Fitting an antibody to a charged helical surface of a Bacillales regulator

A surface that mixes acids, bases and oily side chains poses a chemical problem: a binder must cover the nonpolar parts without leaving a buried charge unpartnered. This site, on a putative transcriptional regulator from Bacillales, spreads such a mixture over helices and their connecting loops.

The target sequence, possibly one domain of the protein, is: MKKEKRWILIELRKNMSMSQKDVVTTLREDFGIKITDSYYGMIEQGVRNPSLKLALSIAKIFNSNPEEIFFKQKYNKTLCGREVI

The starting antibody Fv is: VH: EVQLVQSGAEVKKPGSSVKVSCKASGGTLSKYAVSWVRQAPGQGLEWMGAILPVVGRPNYAQKFQGRVTITADESTSTAYMELSSLRSEDTAVYYCARRSDNPRRGHYWGQGTLVTVSS VL: NFMLTQPHSVSESPGKTVTISCTRSSGDIGDLFVQWYQQRPGSAPTTVIYEDSKRASGVPDRFSGSIDSSSNSASLTISGLKTEDEADYYCQSVDYDSQSKIFGGGTKLTVL

Here is the predicted structure of the unmutated complex.
């Protein structure tokens, strides 16, 4: 099965000028979520699926809808003007 | 080096509001959550809420929901905490705190702002 | 929200060792990262321990933090006690459900 990068998540992070480490530190210190930089990176690459806890917390950091970030199959192709295939 | 400088001490009457400022120098607030923590005389630390300034969405402790408003101005690197309907029990030192980019450095804390509520 | 419970005060003589406990009321302490802060009178708190057991910059190695799953608590241990260690100490963590920072009630350390 081909893994697709989570481009919406990556763009949300970049639009806020945040590194992956910035997101992990925010999750750790402000949300109480214990994950590594490597694990977060794998979530962005589509290699790992987040837990519900983690998905909801990431969505709160970016003031966004977890469905659009992680469950994009309905309408995600047009949301950011990108096609992934 | 980042420093957080807070506005000066205030004396307020019951029923009024107070707005405390917290300005970052030597750095920015934008991608770092800013917490507000208060400490009544002789008491412990009590978290009031936080804001992630680049998002602009605050998160409040349930005890203060409806009375506290936390905002940030990215252009001036300043966070604000406003507490309304003041009571004598709100007499405290109010601190802002921002995390550092390196956990070994701990958090940056403002010097504290004494708010006294008395008639 | 869960609570973090600390003893109100502890005291000990210079050169001795003191341990300050921080007990979680509900849920497992092992699911948290626990920070410890030192606050001297008239000053803002400063970080001593972050992520359970890691010392902040400039903190002497006689300060240590630990987690005990059996008692569901974190501990701050100060060995070789010095008079300058006299301060208030707070444990702190984050409640995931509310995204709230939770402080312990604080412990006054007296060095006699």
């Amino acid at each position: 099965m081909k893994k697709e990068k989570r481009w919406i998540l990556i763009e949300l992070r970049k639009n806020m000028s945040m590194s992956q480490k910035d997101v992990v530190t925010t999750l750790r210190e402000d949300f109480g979520i214990k994950i590594t930089d490597s694990y977060y990176g794998m979530i962005e690459q589509g290699v790992r699926n987040p837990s519900l806890k983690l998905a909801l917390s990431i969505a709160k950091i970016f003031n966004s809808n977890p469905e659009e970030i992680f469950f994009k199959q309905k309408y995600n192709k047009t949301l950011c003007g990108r096609e992934v295939i | 080096e980042v420093q957080l400088v807070q506005s000066g001490a205030e004396v307020k009457k019951p029923g009024s509001s107070v707005k405390v400022s917290c300005k970052a120098s030597g750095g920015t607030l934008s991608k770092y959550a800013v917490s507000w923590v208060r400490q009544a005389p002789g008491q412990g630390l009590e978290w009031m809420g936080a804001i992630l300034p680049v998002v602009g969405r605050p998160n409040y402790a349930q005890k203060f929901q409806g009375r506290v408003t936390i905002t940030a101005d990215e252009s001036t690197s300043t966070a604000y905490m406003e507490l309304s309907s003041l009571r004598s029990e709100d007499t405290a030192v109010y601190y802002c705190a921002r995390r550092s980019d390196n956990p070994r450095r701990g958090h940056y804390w403002g010097q504290g702002t004494l708010v006294t509520v008395s008639s | 929200n869960f609570m973090l419970t600390q003893p109100h005060s502890v005291s000990e003589s210079p050169g001795k060792t003191v341990t300050i406990s921080c007990t979680r009321s509900s849920g497992d302490i092992g699911d948290l990262f626990v920070q410890w802060y030192q606050q001297r009178p008239g000053s803002a708190p400063t970080t001593v321990i972050y992520e359970d057991s890691k010392r902040a910059s400039g903190v002497p190695d006689r300060f240590s933090g630990s987690i005990d799953s059996s008692s569901n608590s974190a501990s701050l241990t100060i060995s070789g006690l010095k008079t300058e260690d006299e301060a208030d100490y707070y444990c702190q963590s984050v409640d995931y459900d509310s995204q709230s920072k939770i402080f312990g009630g604080g412990t006054k350390l007296t060095v006699l």

Nothing here is measured: the structures are computed, and each effect on binding is a model's judgement of the interface. H: and L: mark the antibody's heavy and light chains, each numbered sequentially, and unprefixed residues belong to the target. Every design is made from the reference, the best design so far, and compared with it.

The first design carries L:F33→E, and predicted affinity falls sharply. In CDR-L1, the phenylalanine lies against R28 and K34. An acid might seem a natural partner for these bases, but the mutant cannot be placed reliably on the target. The ring probably supplies a broad surface for their long hydrocarbon stems, which glutamate cannot replace.

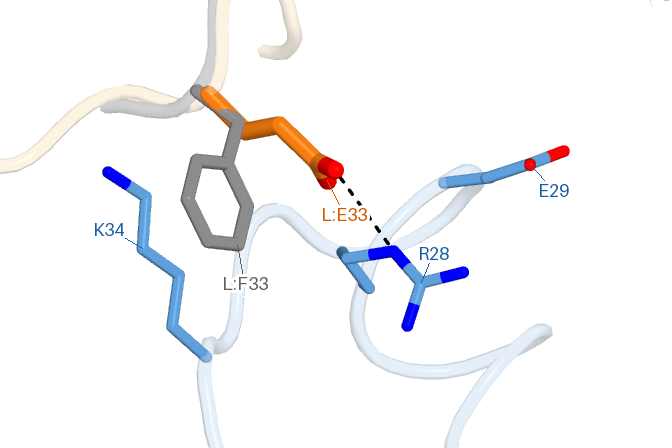
L:F33→E beside R28, E29 and K34, with the old side chain gray, the new one orange and target residues blue. These views use one predicted model apiece and draw its polar contacts as dashes; only those that persist from model to model count as bonds in the text.

For H:R99→L + H:H107→K, the predicted effect is strongly negative. Both sit in CDR-H3, where the arginine rests on T25 and E29 and hydrogen-bonds to T26, while the histidine only grazes E29. The mutant's binding geometry is uncertain. Leucine's inability to make that side-chain hydrogen bond is a plausible cause, but the two mutations cannot be judged separately.

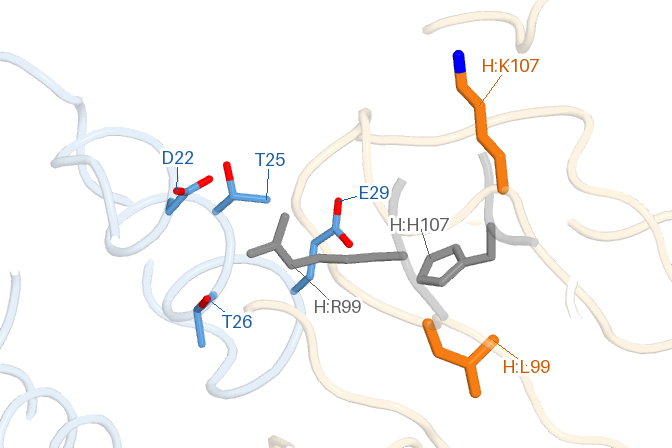
H:R99→L + H:H107→K, overlaid on the reference pose near D22, T25, T26 and E29.

With L:Y96→V, predicted affinity falls. This CDR-L3 tyrosine contacts I33 and K53 and hydrogen-bonds to the K53 backbone. No dependable arrangement emerges with valine. One possibility is that a short side chain, branched close to the backbone, fits this part of the loop poorly.

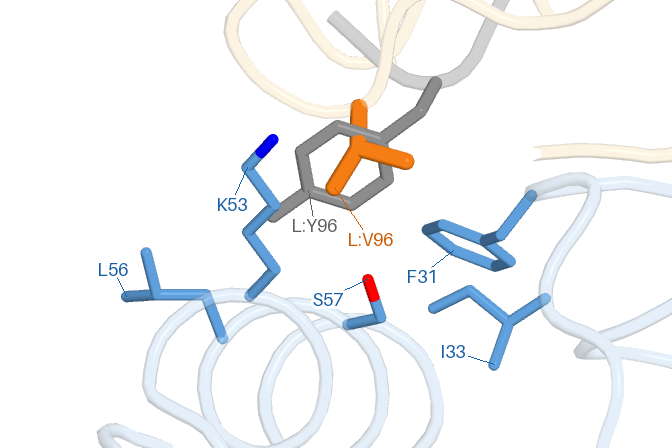
L:Y96→V among F31, I33, K53, L56 and S57.

H:Y32→F has a positive predicted effect. The CDR-H1 tyrosine has no consistent contact with the target, whereas phenylalanine settles against D22. Removing the hydroxyl may let the ring approach without the cost of stripping water from a polar group. Although H:V55 leaves M16 and L:Y96 loses its hydrogen bond to the K53 backbone, this design becomes the reference.

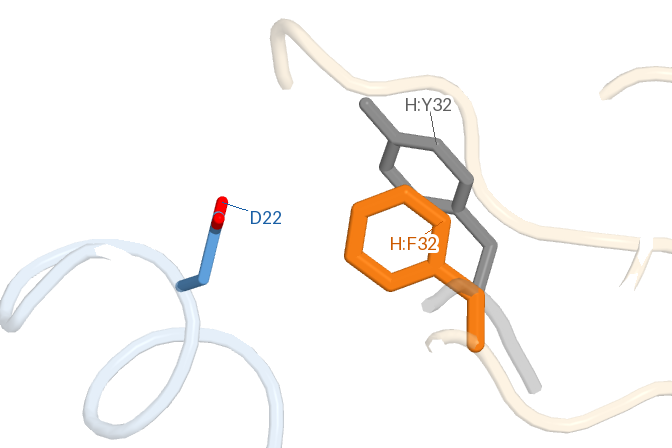
H:Y32→F next to D22.

Next comes L:L32→W, and predicted affinity drops steeply. The CDR-L1 leucine hydrogen-bonds to K34 through its backbone, something a larger side chain does not inherently improve. The mutant has no trustworthy placement, so crowding by the bulky indole is only a likely explanation.

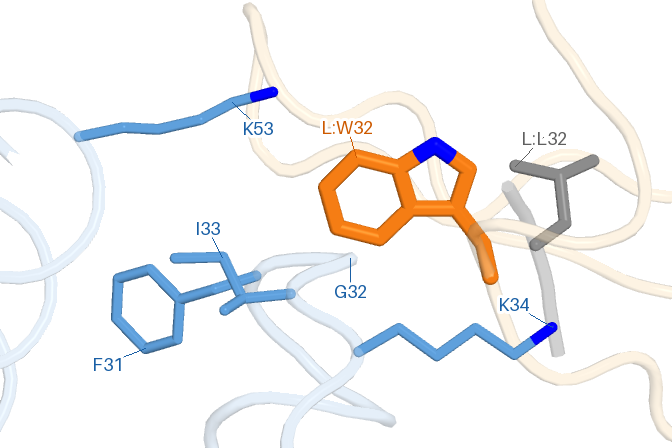
L:L32→W, overlaid on the reference pose near F31, G32, I33, K34 and K53.

Combining L:F33→Y + L:V94→L gives a large negative predicted effect. In the reference, the phenylalanine meets R28 and K34, and the CDR-L3 valine nestles against E29, F31 and G32. Where the mutant would sit is unclear. Both mutations add size, suggesting limited room in this patch, though either could be responsible.

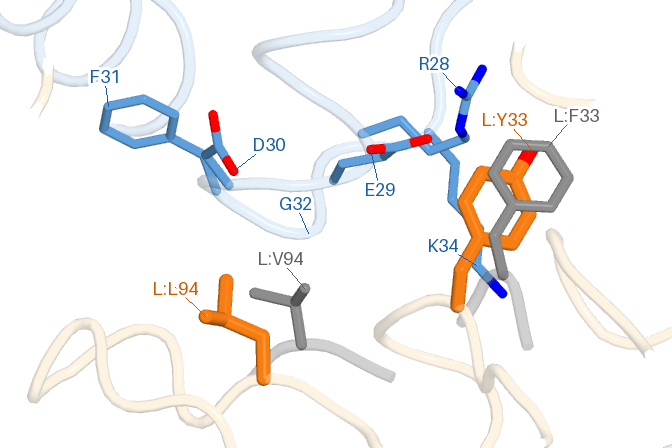
L:F33→Y + L:V94→L with R28, E29, D30, F31, G32 and K34.

With L:L32→Q + L:Q99→E, predicted affinity rises. In place of leucine's backbone bond to K34, L:Q32 lies against G32 and hydrogen-bonds to its backbone. In CDR-L3, L:E99 keeps the contact with F31 and exchanges a hydrogen bond to K60 for salt bridges with K53 and K60. Elsewhere, the L:Y96 backbone gains a hydrogen bond to K53, and L:E51 loses its packing against R28. An amide suits exposed backbone and an acid suits neighbouring lysines, so either mutation may contribute. Both pass into the new reference, joining H:Y32→F.

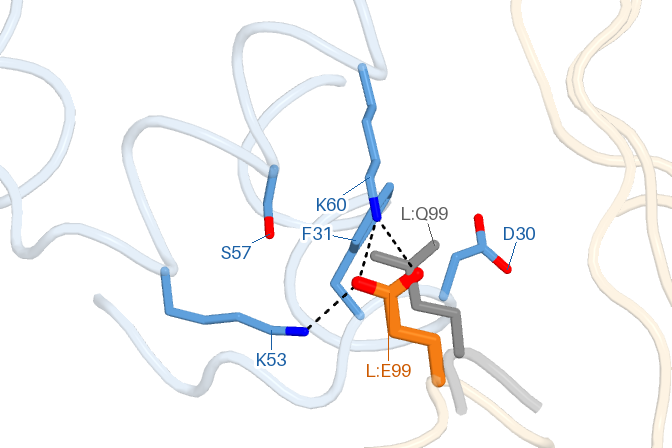
L:Q99→E near D30, F31, K53, S57 and K60.

The predicted effect of L:Q32→N is negative. Asparagine retains the hydrogen bond to the G32 backbone but, being a methylene shorter, loses the packing there. L:E99 also gives up F31 and its salt bridge to K53. Gains elsewhere, including a salt bridge from H:R99 to D30, apparently do not compensate. The shorter amide may keep its bond only by shifting the interface.

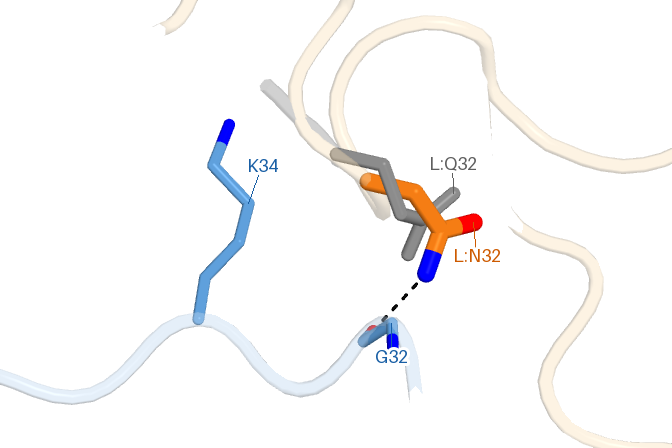
L:Q32→N beside G32 and K34.

H:R57→K + L:E99→A lowers predicted affinity. The CDR-H2 arginine leans on K60 in the reference, while lysine merely brushes N63. Alanine still touches F31 but cannot form the salt bridges to K53 and K60, and H:F32 slips off D22. The missing charge pairs are a reasonable explanation, although the heavy-chain mutation may share the blame.

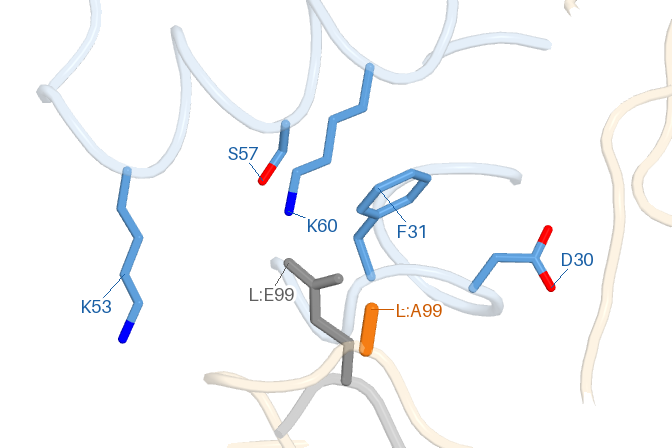
L:E99→A near D30, F31, K53, S57 and K60.

After L:G30→A, predicted affinity is essentially unchanged. This CDR-L1 position hydrogen-bonds to K34 through its backbone with either residue. The added methyl seems tolerated without offering anything, and the reference keeps glycine.

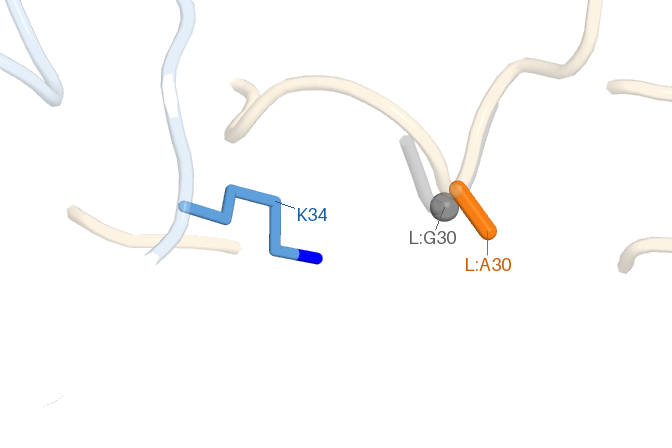
L:G30→A next to K34.

For H:S30→I, the predicted effect is neutral. Neither side chain engages the target steadily from this CDR-H1 position, so the extra hydrophobic surface presumably finds nothing to cover. L:E51 regains packing against R28 while H:R57 loses it against K60. Serine stays.

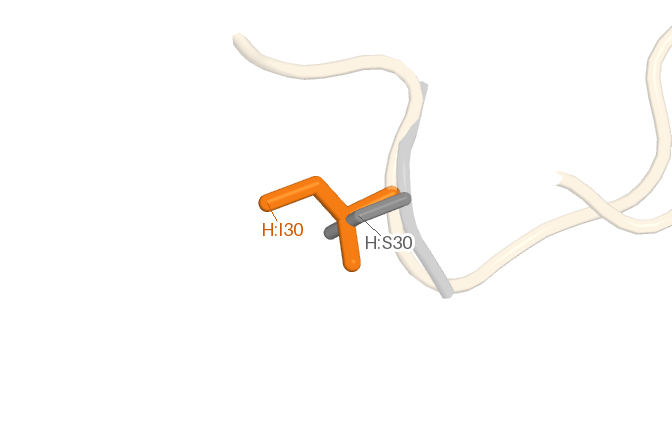
H:S30→I, with no target residue near enough to be drawn.

L:Y96→E leaves predicted affinity about level. Glutamate loses tyrosine's contact with I33 but preserves both the packing against K53 and the backbone hydrogen bond to it. The aromatic ring thus appears dispensable in this reference, though the mutation is not carried forward.

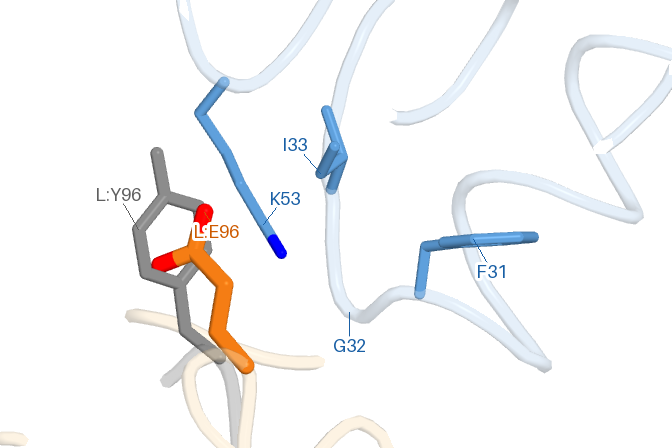
L:Y96→E among F31, G32, I33 and K53.

At the same position, L:Y96→H has a roughly neutral predicted effect, and tyrosine remains. Histidine rests against K53 without the I33 contact or the hydrogen bond. The tolerated residues all reach K53, which valine may do poorly. Valine was tried in an earlier reference, however, so the comparison is imperfect.

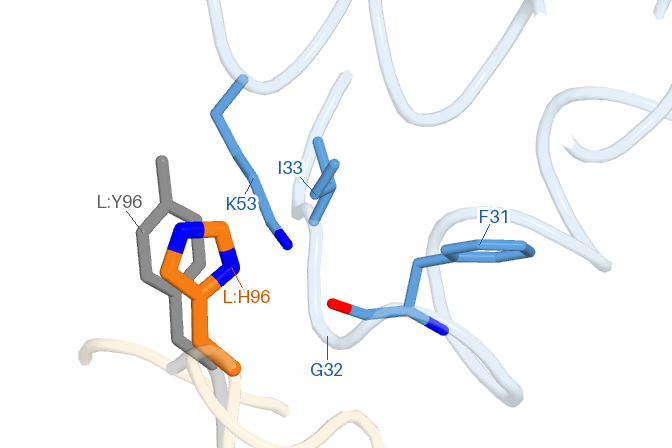
L:Y96→H among F31, G32, I33 and K53.

With L:V94→H, predicted affinity falls a long way. Valine touches G32 in the current reference, and histidine touches F31 as well. The heavy chain's contacts change too: H:A33 and H:R99 engage D30, but H:F32 and H:R99 lose their holds on D22, and H:R57 leaves K60. The larger ring may lever the antibody out of position, a reminder that added local contact can be costly elsewhere.

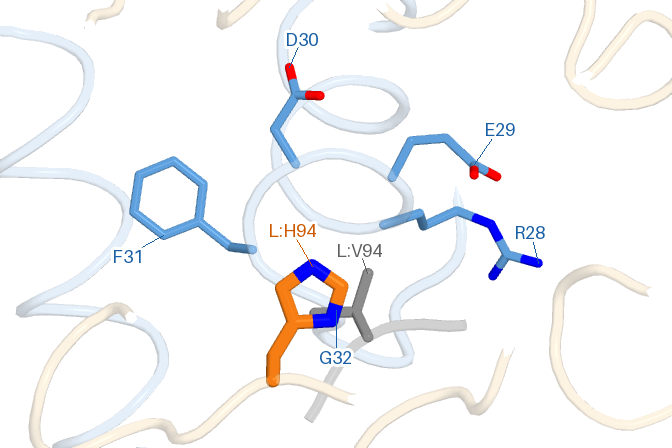
L:V94→H beside R28, E29, D30, F31 and G32.

H:V54→T + H:P103→L raises predicted affinity. In CDR-H2, threonine is close to valine in shape and maintains the contact with M16. In CDR-H3, proline only skims T25 and E29, whereas leucine packs against T25. That closer nonpolar fit plausibly helps, but neither mutation is tried alone. Both are kept.

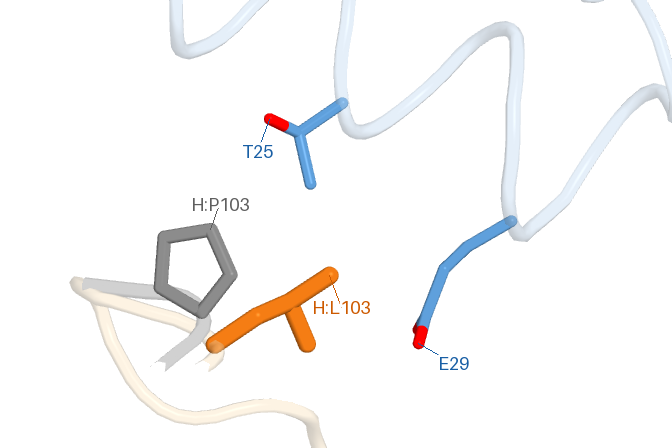
H:P103→L near T25 and E29.

This design is the best overall, carrying H:Y32→F + H:V54→T + H:P103→L + L:L32→Q + L:Q99→E. Its predicted affinity is far above that of the start, and its interface is modelled with confidence.

Its sequence is: VH: EVQLVQSGAEVKKPGSSVKVSCKASGGTLSKFAVSWVRQAPGQGLEWMGAILPTVGRPNYAQKFQGRVTITADESTSTAYMELSSLRSEDTAVYYCARRSDNLRRGHYWGQGTLVTVSS VL: NFMLTQPHSVSESPGKTVTISCTRSSGDIGDQFVQWYQQRPGSAPTTVIYEDSKRASGVPDRFSGSIDSSSNSASLTISGLKTEDEADYYCQSVDYDSESKIFGGGTKLTVL

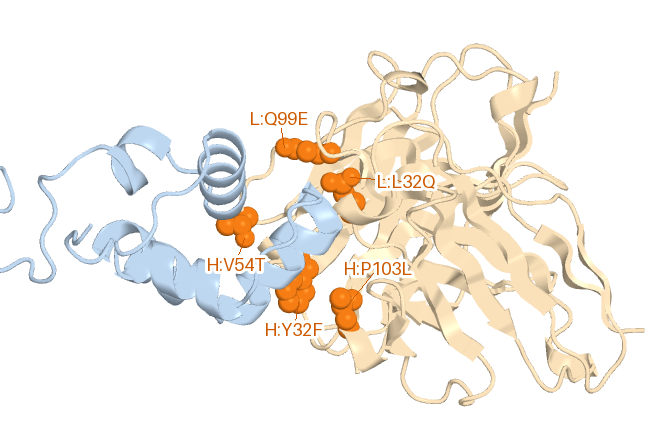
The whole final complex, with the target pale blue, the antibody pale orange and the side chains that differ from the start as orange spheres.

On the heavy chain, the predictions favor polar partners along the target's acidic helix: H:K31 pairing with D22, H:R99 bonding to T26 and the D22 backbone, and H:H107 bonding to E29. Around them, nonpolar H:F32 and H:L103 lie against D22 and T25, while compact H:T54 meets M16. Of the retained mutations, only H:Y32→F is shown to help on its own.

On the light chain, they favor phenylalanine at L:33 against R28 and K34, a small valine at L:94 beside F31 and G32, glutamine's reach at L:32, and an acid at L:99 facing K53 and K60. Modelled salt bridges from L:E51 to R28 and L:K101 to D30 extend the charge matching, though neither position is varied. There is some latitude at L:30, H:30 and L:96. The predictions argue against bulky rings at L:32 or L:94, a shorter amide at L:32, an acid at L:33 and valine at L:96. Less directly, they caution against removing the charges of H:R99 or L:E99.